# Replacing residues in a minibinder for a bacterial phosphatase

The surface this binder covers is mostly helical, with hydrophobic side chains set among arginines, polar groups and a few acids. It belongs to serine/threonine protein phosphatase 1 from Sphingomonadaceae.

Target sequence: MAFVLPWRSRKGPPSTTAGERIYAIGDVHGRYDLLRVLLDRIAAHSASLPPAQSQHIIQLGDMVDRGPDSARVVEHLHDLQQRAPDLIVLQGNHEEMMLRAYDAQLQVLRPWLGVGGRETLASFGMPPLGRDADDFDYVMQMRRDVPAAWVEWIRQLPCTAQSGDYFFCHAGIRPGVPLKRQNRQDLLWIREDFLSDTRDHGAVIVHGHSISPEVEMLENRIGIDTGAYDSDILTALYLEGTDRLVIATTSEDAA

Starting binder, 82 residues: MEEIYERLDSFVGKPLSDESMEFIKKTYKKYNQEDEDERARFYAKVLIYLRKKGLTNDQIEIFLDSLSNRELRIVAKILKEN

A model of the two together, with the target as the first chain:
């Protein structure tokens, strides 16, 4: 008589890939002042630990919009990635809106400007779009004033990353869909269908997009968008093996 | 009413028709704008109407990004059902 051991769906606390240290950063939204402080704190924390076999910083998207310094955030992360390929930047829905406006999808322009894009274009030195102004002419100015190299860098940003039991994306995932088959729209835009679901997704989903005053640590997901653009709290999540630590800015760090 | 009305008008990005303006004004009066849940129901009703007038799903999704989590839950549920 043959018998089969029961298959288990959980094998212990979630872990990064062996030897891999991760720092995930939530939505930045133009808060370059907070990003600088947070990156210094990440560096200090990393330096206090034994060397990892590999280390990555994973910025979860939404670099732009709302806050005052989107141009400086994009410049800094673009330049940092050129020097440090261990930096991963994911695309967020605010980058998607910016790309669509840049590509002259004019139906997206004014909606995007209304949800923080105005501040992004102001950080590149553009005046506000007037009520009676020509939208196409405004996009042509955007294409002159926003460096094409940075736009193309943003266009090429990945939507996902993974380390062991952790899956990283901007917004979340569609429950019931295998992680490898998640579509771009959900990865950038999903909210309540993902947030309210209690299933085991096959990984712990580390995400931003949906603001919470404090980090949400649930069995199936960790939300790290602490609303930095308004709260002055920009949050990083340290993950190494089964260890977790929240590293964040405060209002005292705001310039 | 003026803040919410200006928000919707600015968001659409072009002048609303007189017909749409009248609908929004009548609907606004039916909901207590000081109550977050009723304000969310107002938004949902207006978005359903504007969708019939050509507001795209992309524009709606972008508008939803501007809502609080509580407003979003109500609006998203109503839009899904309609």
């Amino acid at each position: 008589m043959a018998f089969v051991l029961p298959w288990r769906s959980r094998k212990g606390p979630p872990s990064t890939t062996a030897g891999e240290r991760i720092y995930a950063i939530g939505d930045v939204h133009g808060r370059y002042d907070l990003l600088r402080v947070l990156l210094d704190r990440i560096a200090a924390h990393s330096a206090s630990l034994p060397p990892a076999q590999s280390q990555h910083i994973i910025q979860l998207g939404d670099m732009v919009d709302r806050g005052p310094d989107s141009a400086r955030v994009v410049e800094h992360l673009h330049d940092l990635q050129q020097r440090a390929p261990d930096l991963i930047v994911l695309q967020g829905n605010h980058e998607e809106m910016m790309l669509r406006a840049y590509d002259a999808q004019l139906q997206v322009l004014r909606p995007w400007l209304g949800v923080g894009g105005r501040e992004t274009l102001a950080s590149f030195g553009m005046p506000p779009l007037g009520r009676d102004a020509d939208d196409f002419d405004y996009v042509m100015q955007m294409r002159r004033d926003v460096p094409a190299a940075w736009v193309e860098w943003i266009r090429q940003l990945p939507c996902t990353a993974q380390s062991g039991d952790y899956f990283f994306c901007h917004a979340g995932i569609r429950p019931g869909v295998p992680l490898k088959r998640q579509n771009r729209q959900d990865l950038l835009w999903i909210r309540e269908d993902f947030l309210s679901d209690t299933r085991d997704h096959g990984a712990v989903i580390v995400h931003g997009h949906s603001i919470s005053p404090e980090v949400e640590m649930l069995e199936n997901r960790i939300g790290i968008d602490t609303g930095a653009y308004d709260s002055d709290i920009l949050t990083a999540l340290y993950l190494e093996g089964t260890d977790r630590l929240v590293i964040a800015t405060t209002s005292e760090d705001a310039a | 009413m003026e803040e919410i009305y200006e928000r919707l008008d600015s968001f659409v990005g072009k002048p609303l028709s007189d017909e749409s303006m009248e609908f929004i004004k009548k609907t606004y009066k039916k909901y207590n704008q000081e109550d977050e849940d009723e304000r969310a129901r107002f938004y949902a009703k207006v978005l359903i109407y504007l969708r019939k007038k050509g507001l795209t799903n992309d524009q709606i999704e972008i508008f939803l990004d501007s809502l609080s989590n509580r407003e979003l839950r109500i609006v998203a549920k109503i839009l899904k059902e309609n």

All structures and binding outcomes here are computed predictions of the interface, untested by experiment. Each trial alters the working design, the best binder so far, and is compared with it.

## Glu61→Ile

What does Glu61→Ile do in the binder's fourth helix? Predicted binding is about the same. Both side chains rest against target Trp189, and small contact shifts nearby bring no net gain, so glutamate stays.

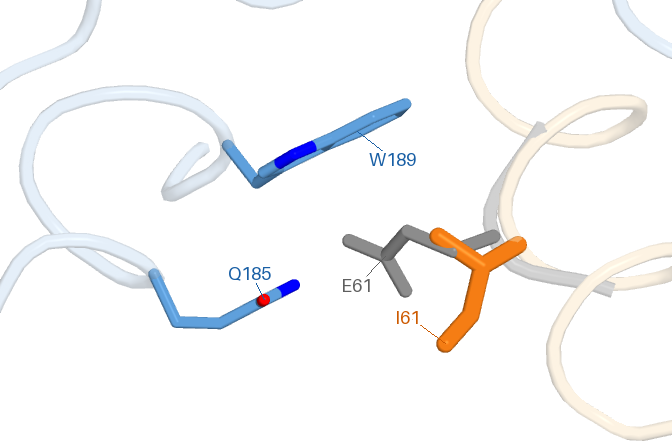
Glu61→Ile beside target Gln185 and Trp189, with the old side chain gray, the new one orange and target residues blue. Dashes in these pictures mark polar contacts in a single prediction; the text goes by what most predictions agree on, which may be fewer bonds.

## Asp9→Ala

How does Asp9→Ala fare in the first helix? The design is about as likely to bind, by the model. Alanine cannot keep the salt bridge to target Arg131, which may therefore be dispensable, though the variant's placement is uncertain. Aspartate is retained.

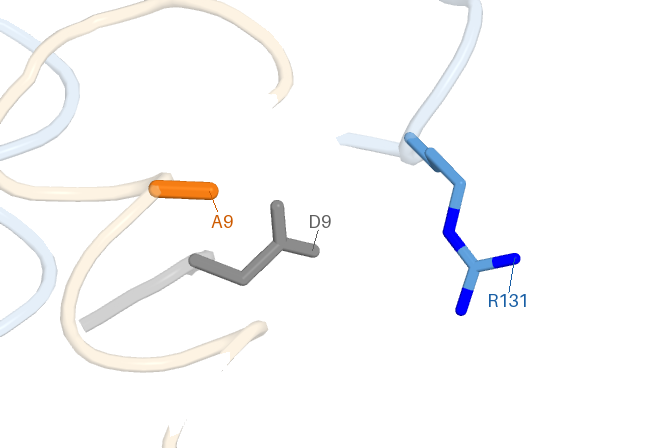
Asp9→Ala near target Arg131.

## Asp65→Met

What follows from Asp65→Met in the fourth helix? Predicted binding is weaker. Aspartate forms salt bridges with target Arg66 and Arg191 and hydrogen bonds with Asn93 and His94. The variant cannot be placed reliably, but uncharged methionine probably fails to sustain this network, and it is dropped.

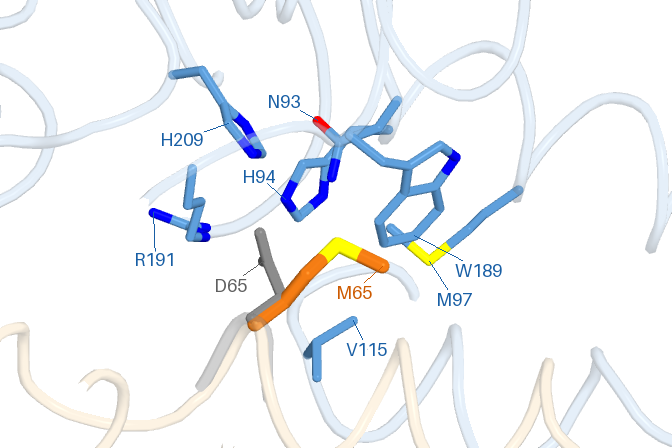
Asp65→Met overlaid on the earlier pose, among target Asn93, His94 and Arg191.

## Gln59→Asn and Ile62→Phe

Suppose the same helix takes Gln59→Asn and Ile62→Phe together? The model finds binding less likely, so neither is kept. Both original residues touch target Pro111, and the isoleucine also meets Met97 and Val115. Phenylalanine may crowd that patch, but the new geometry is uncertain and either replacement could be responsible.

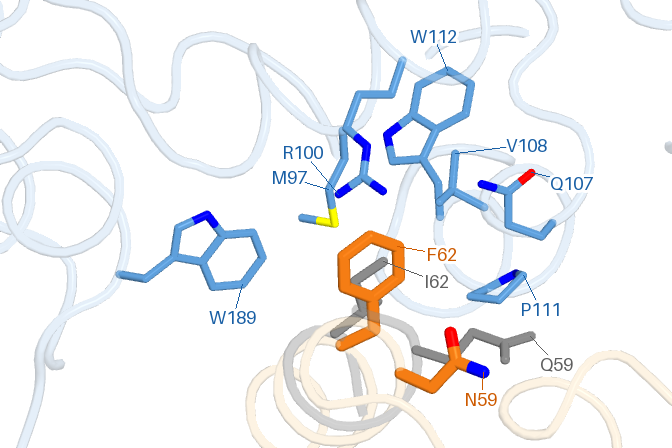
Gln59→Asn and Ile62→Phe near target Met97, Gln107 and Pro111.

## Ser10→Tyr and Thr56→Asp

What about Ser10→Tyr in the first helix, with Thr56→Asp in a loop? Predicted binding holds level, and the working design stands. Serine only grazes target Arg118, whereas tyrosine lies against Arg110, Leu113, Gly114 and Arg118. Binder position 56 just brushes target Gln107 either way. Broader contact does not guarantee a better prediction.

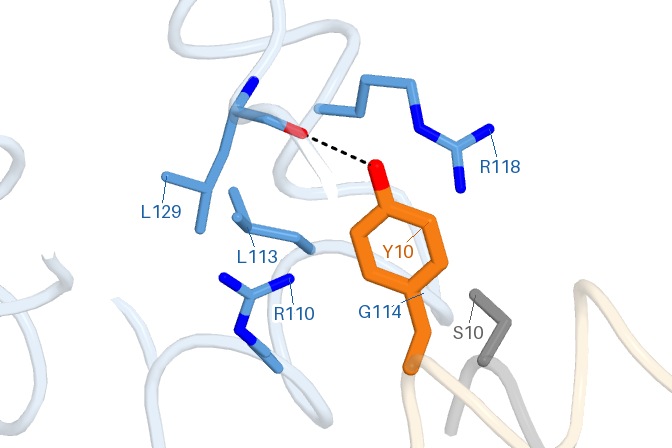
Ser10→Tyr among target Arg110, Leu113, Gly114 and Arg118.

## Glu61→Leu

How does the binder respond to Glu61→Leu? Predicted binding is stronger, and leucine joins the working design. Like glutamate, it leans on target Trp189. A nonpolar side chain suits an aromatic neighbour, but isoleucine brings no gain, so leucine's shape or its greater preference for helices probably matters too.

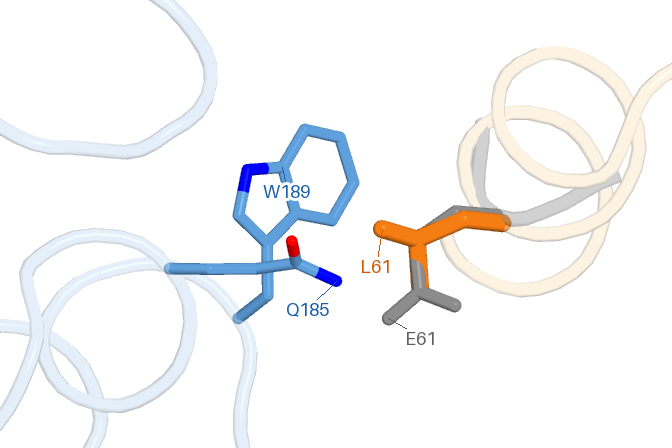
Glu61→Leu beside target Gln185 and Trp189.

## Ser10→Met

Where does Ser10→Met lead? The design is less likely to bind, by the model, so serine remains. Methionine settles against target Arg110, where serine only skims Arg110 and Pro111. These contacts do not explain the loss.

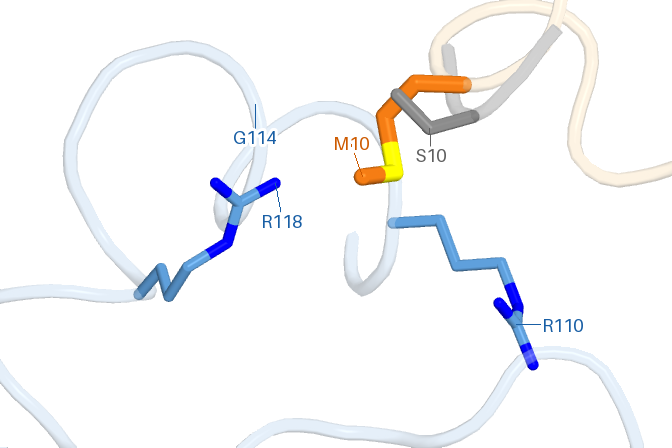
Ser10→Met near target Arg110, Gly114 and Arg118.

## Asp65→Arg

What happens with Asp65→Arg? Predicted binding is far weaker, and the replacement is discarded. The acid that pairs with target Arg66 and bonds to Asn93 and His94 becomes a long, positive side chain. Repulsion and crowding are plausible causes, although the model offers no dependable arrangement.

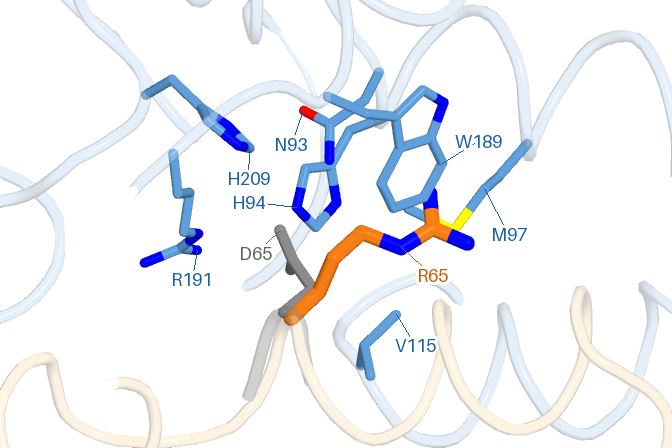
Asp65→Arg overlaid on the earlier pose, among target Asn93, His94 and Arg191.

## Leu72→Tyr

What does Leu72→Tyr bring to the fifth helix? Binding becomes more likely, by the model, and tyrosine is carried forward. Leucine contacts target Arg191, while tyrosine spans both Arg191 and Glu192. Its broad ring and polar tip may suit this charged surface better.

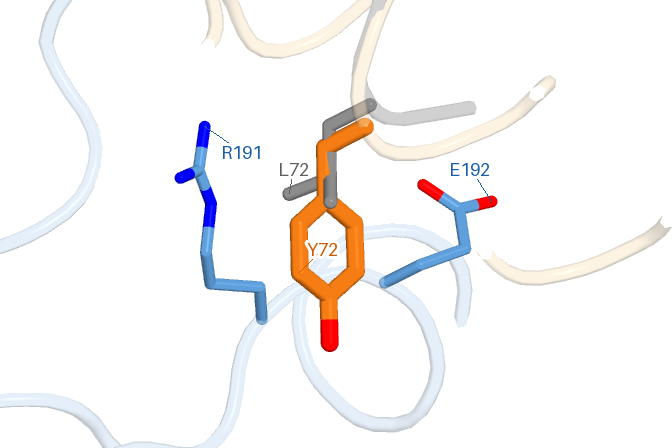
Leu72→Tyr beside target Arg191 and Glu192.

## Asp58→Gln and Asn69→Glu

How do Asp58→Gln and Asn69→Glu, in the fourth and fifth helices, fare together? They weaken predicted binding, and both are dropped. Glutamine gives up the salt bridge to target Arg100. Glutamate pairs with target Arg191 and touches Ser210, but asparagine's hydrogen bond to the target's Ile211 backbone disappears. Backbone bonds from binder Leu64 and Leu67 to target Arg191 also go. The losses seem to outweigh the new salt bridge, though neither replacement can be singled out.

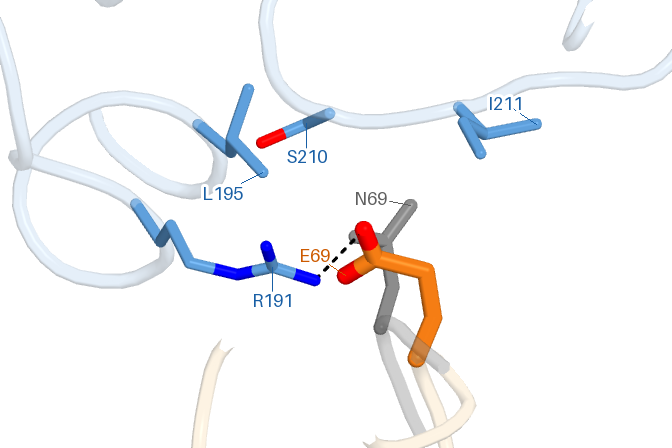
Asn69→Glu among target Arg191, Leu195, Ser210 and Ile211.

## Leu61→Phe

And Leu61→Phe? Predicted binding is much weaker, so leucine stays. Where leucine sits against target Trp189, phenylalanine makes only glancing contact with it and Gln185. Binder Asp65 gains a salt bridge to target Arg191, but binder Leu64 loses its backbone bond there. The rigid ring probably fits poorly.

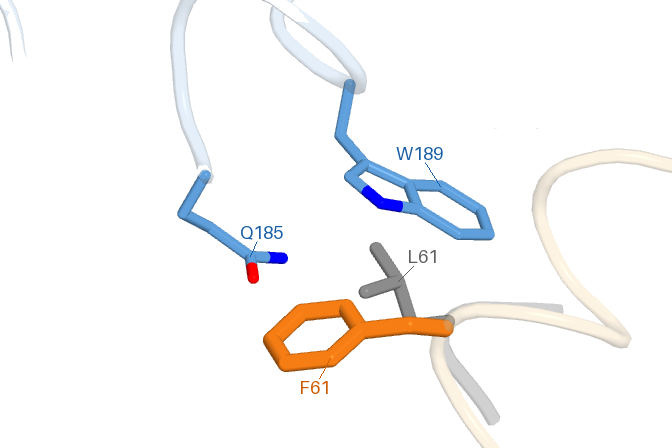
Leu61→Phe beside target Gln185 and Trp189.

## Asp65→Ser

What comes of Asp65→Ser? The design is far less likely to bind, by the model, and is set aside. Serine makes a backbone hydrogen bond to target Arg66, but the salt bridge and the bonds to target Asn93 and His94 vanish, as does binder Leu64's link to target Arg191. Being small and polar is apparently not enough.

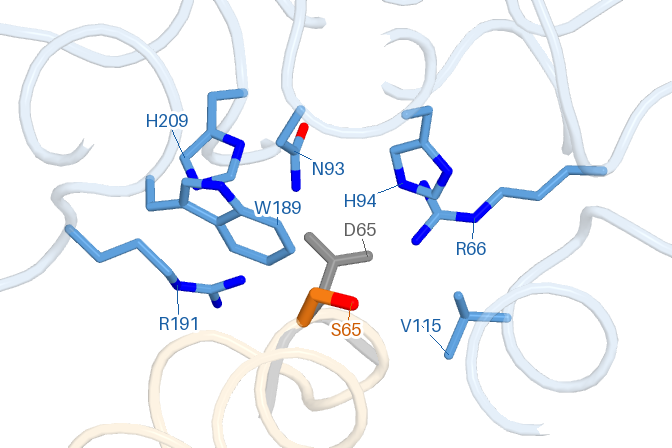
Asp65→Ser among target Arg66, Asn93, His94 and Arg191.

## Asp9→Glu and Ser66→Leu

What if Asp9→Glu accompanies Ser66→Leu? Predicted binding is far stronger, and both enter the working design. Glutamate preserves the salt bridge to target Arg131. In the fourth helix, serine scarcely reaches target Arg66 and Val115, whereas leucine nestles against Val115. Added hydrophobic contact is a plausible contribution, as is glutamate's longer reach, but the trial cannot separate them.

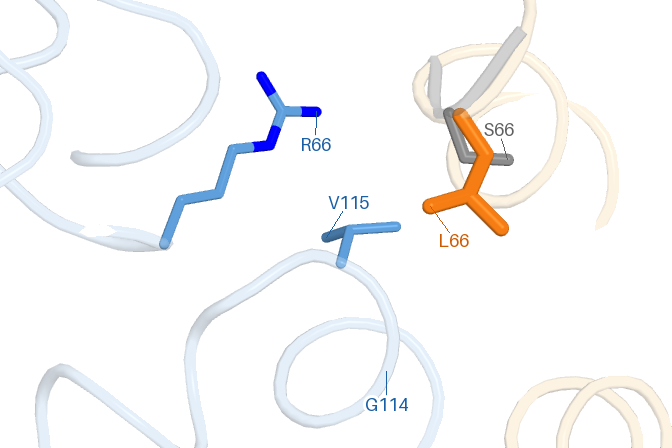
Ser66→Leu near target Arg66, Gly114 and Val115.

## Phe11→Leu and Asp65→Gly

How does Phe11→Leu, in the first helix, combine with Asp65→Gly? The model makes binding far less likely, and neither is adopted. Phenylalanine covers target Pro111, Gly114 and Val115, while aspartate engages Arg66, Asn93 and His94. The variant's position is unresolved. Losing the acid fits the earlier setbacks, but losing the ring may also contribute.

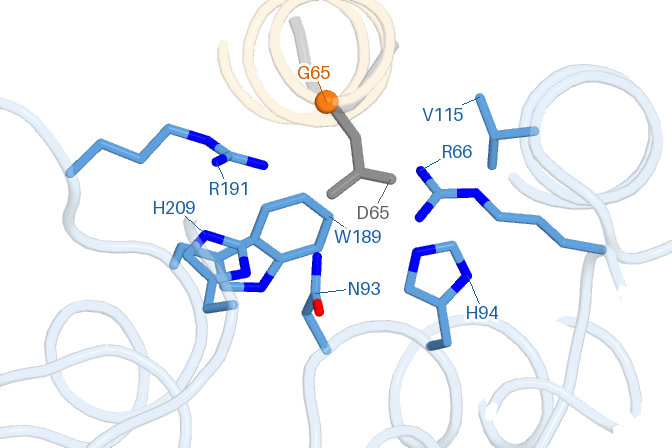
Asp65→Gly among target Arg66, Asn93, His94 and Arg191.

## Leu64→Pro

What is the effect of Leu64→Pro in the fourth helix? Predicted binding weakens sharply, so leucine remains. Its backbone hydrogen-bonds to target Arg191, while the variant has no trustworthy placement. Proline lacks the amide hydrogen that helices rely on and probably distorts this contact-rich segment.

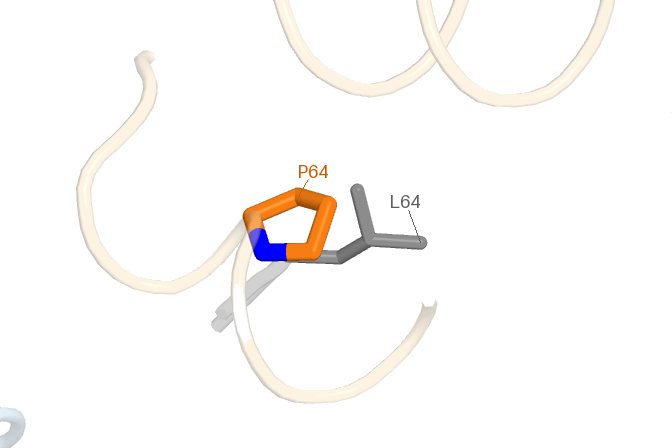
Leu64→Pro overlaid on the earlier pose.

## Pro15→Arg and Gln59→Met

What results from Pro15→Arg in a loop, with Gln59→Met in the fourth helix? Predicted binding is essentially unchanged, and neither is kept. Like proline, arginine touches target Arg131, now bringing like charges together, and it adds a salt bridge to target Asp132. Methionine firms up light contacts with target Gln107 and Pro111. Binder Glu2 and Glu6 also pair with target Arg131, while binder Phe11 leaves target Val115. Gains and costs may cancel.

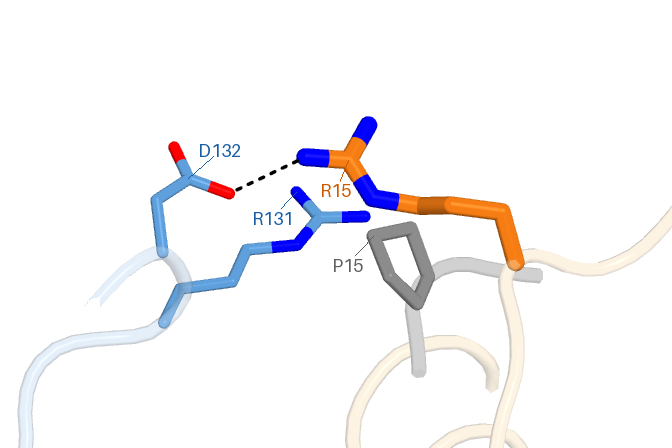
Pro15→Arg beside target Arg131 and Asp132.

## What this target wants from a binder

The best design carries Asp9→Glu, Glu61→Leu, Ser66→Leu and Leu72→Tyr. Its interface is confidently modelled, and its predicted binding is far stronger than the starting binder's.

Final sequence: MEEIYERLESFVGKPLSDESMEFIKKTYKKYNQEDEDERARFYAKVLIYLRKKGLTNDQILIFLDLLSNREYRIVAKILKEN

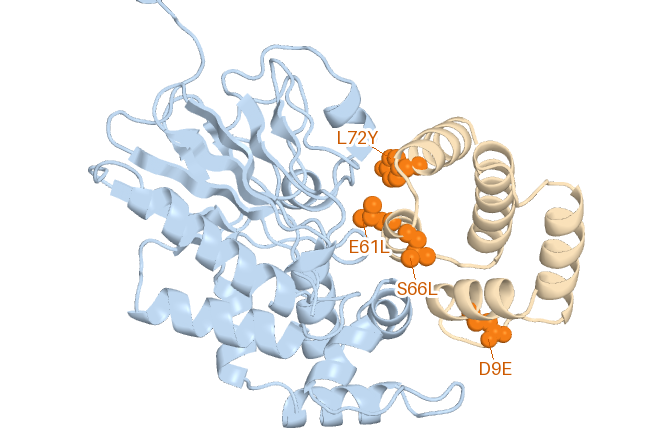
The final complex, with the target pale blue, the binder pale orange and replaced side chains as orange spheres.

The predictions favor an intact fourth helix presenting Asp65 to target Arg66, Asn93 and His94. Around that acid they favor hydrophobic side chains of suitable shape: binder Leu61 against target Trp189, and binder Phe11, Ile62 and Leu66 over the target patch formed by Met97, Pro111 and Val115. The evidence for those last three comes only from paired replacements.

Farther out, the model prefers binder Tyr72 across target Arg191 and Glu192. The best design also keeps binder acids at positions 9 and 58, facing target Arg131 and Arg100, and hydrogen bonds to target Arg191 from binder Asn69 and the nearby backbone.

The predictions argue against giving up aspartate at binder position 65, or placing phenylalanine at 61, proline at 64 or methionine at 10. They also caution against judging a replacement by its added contacts alone.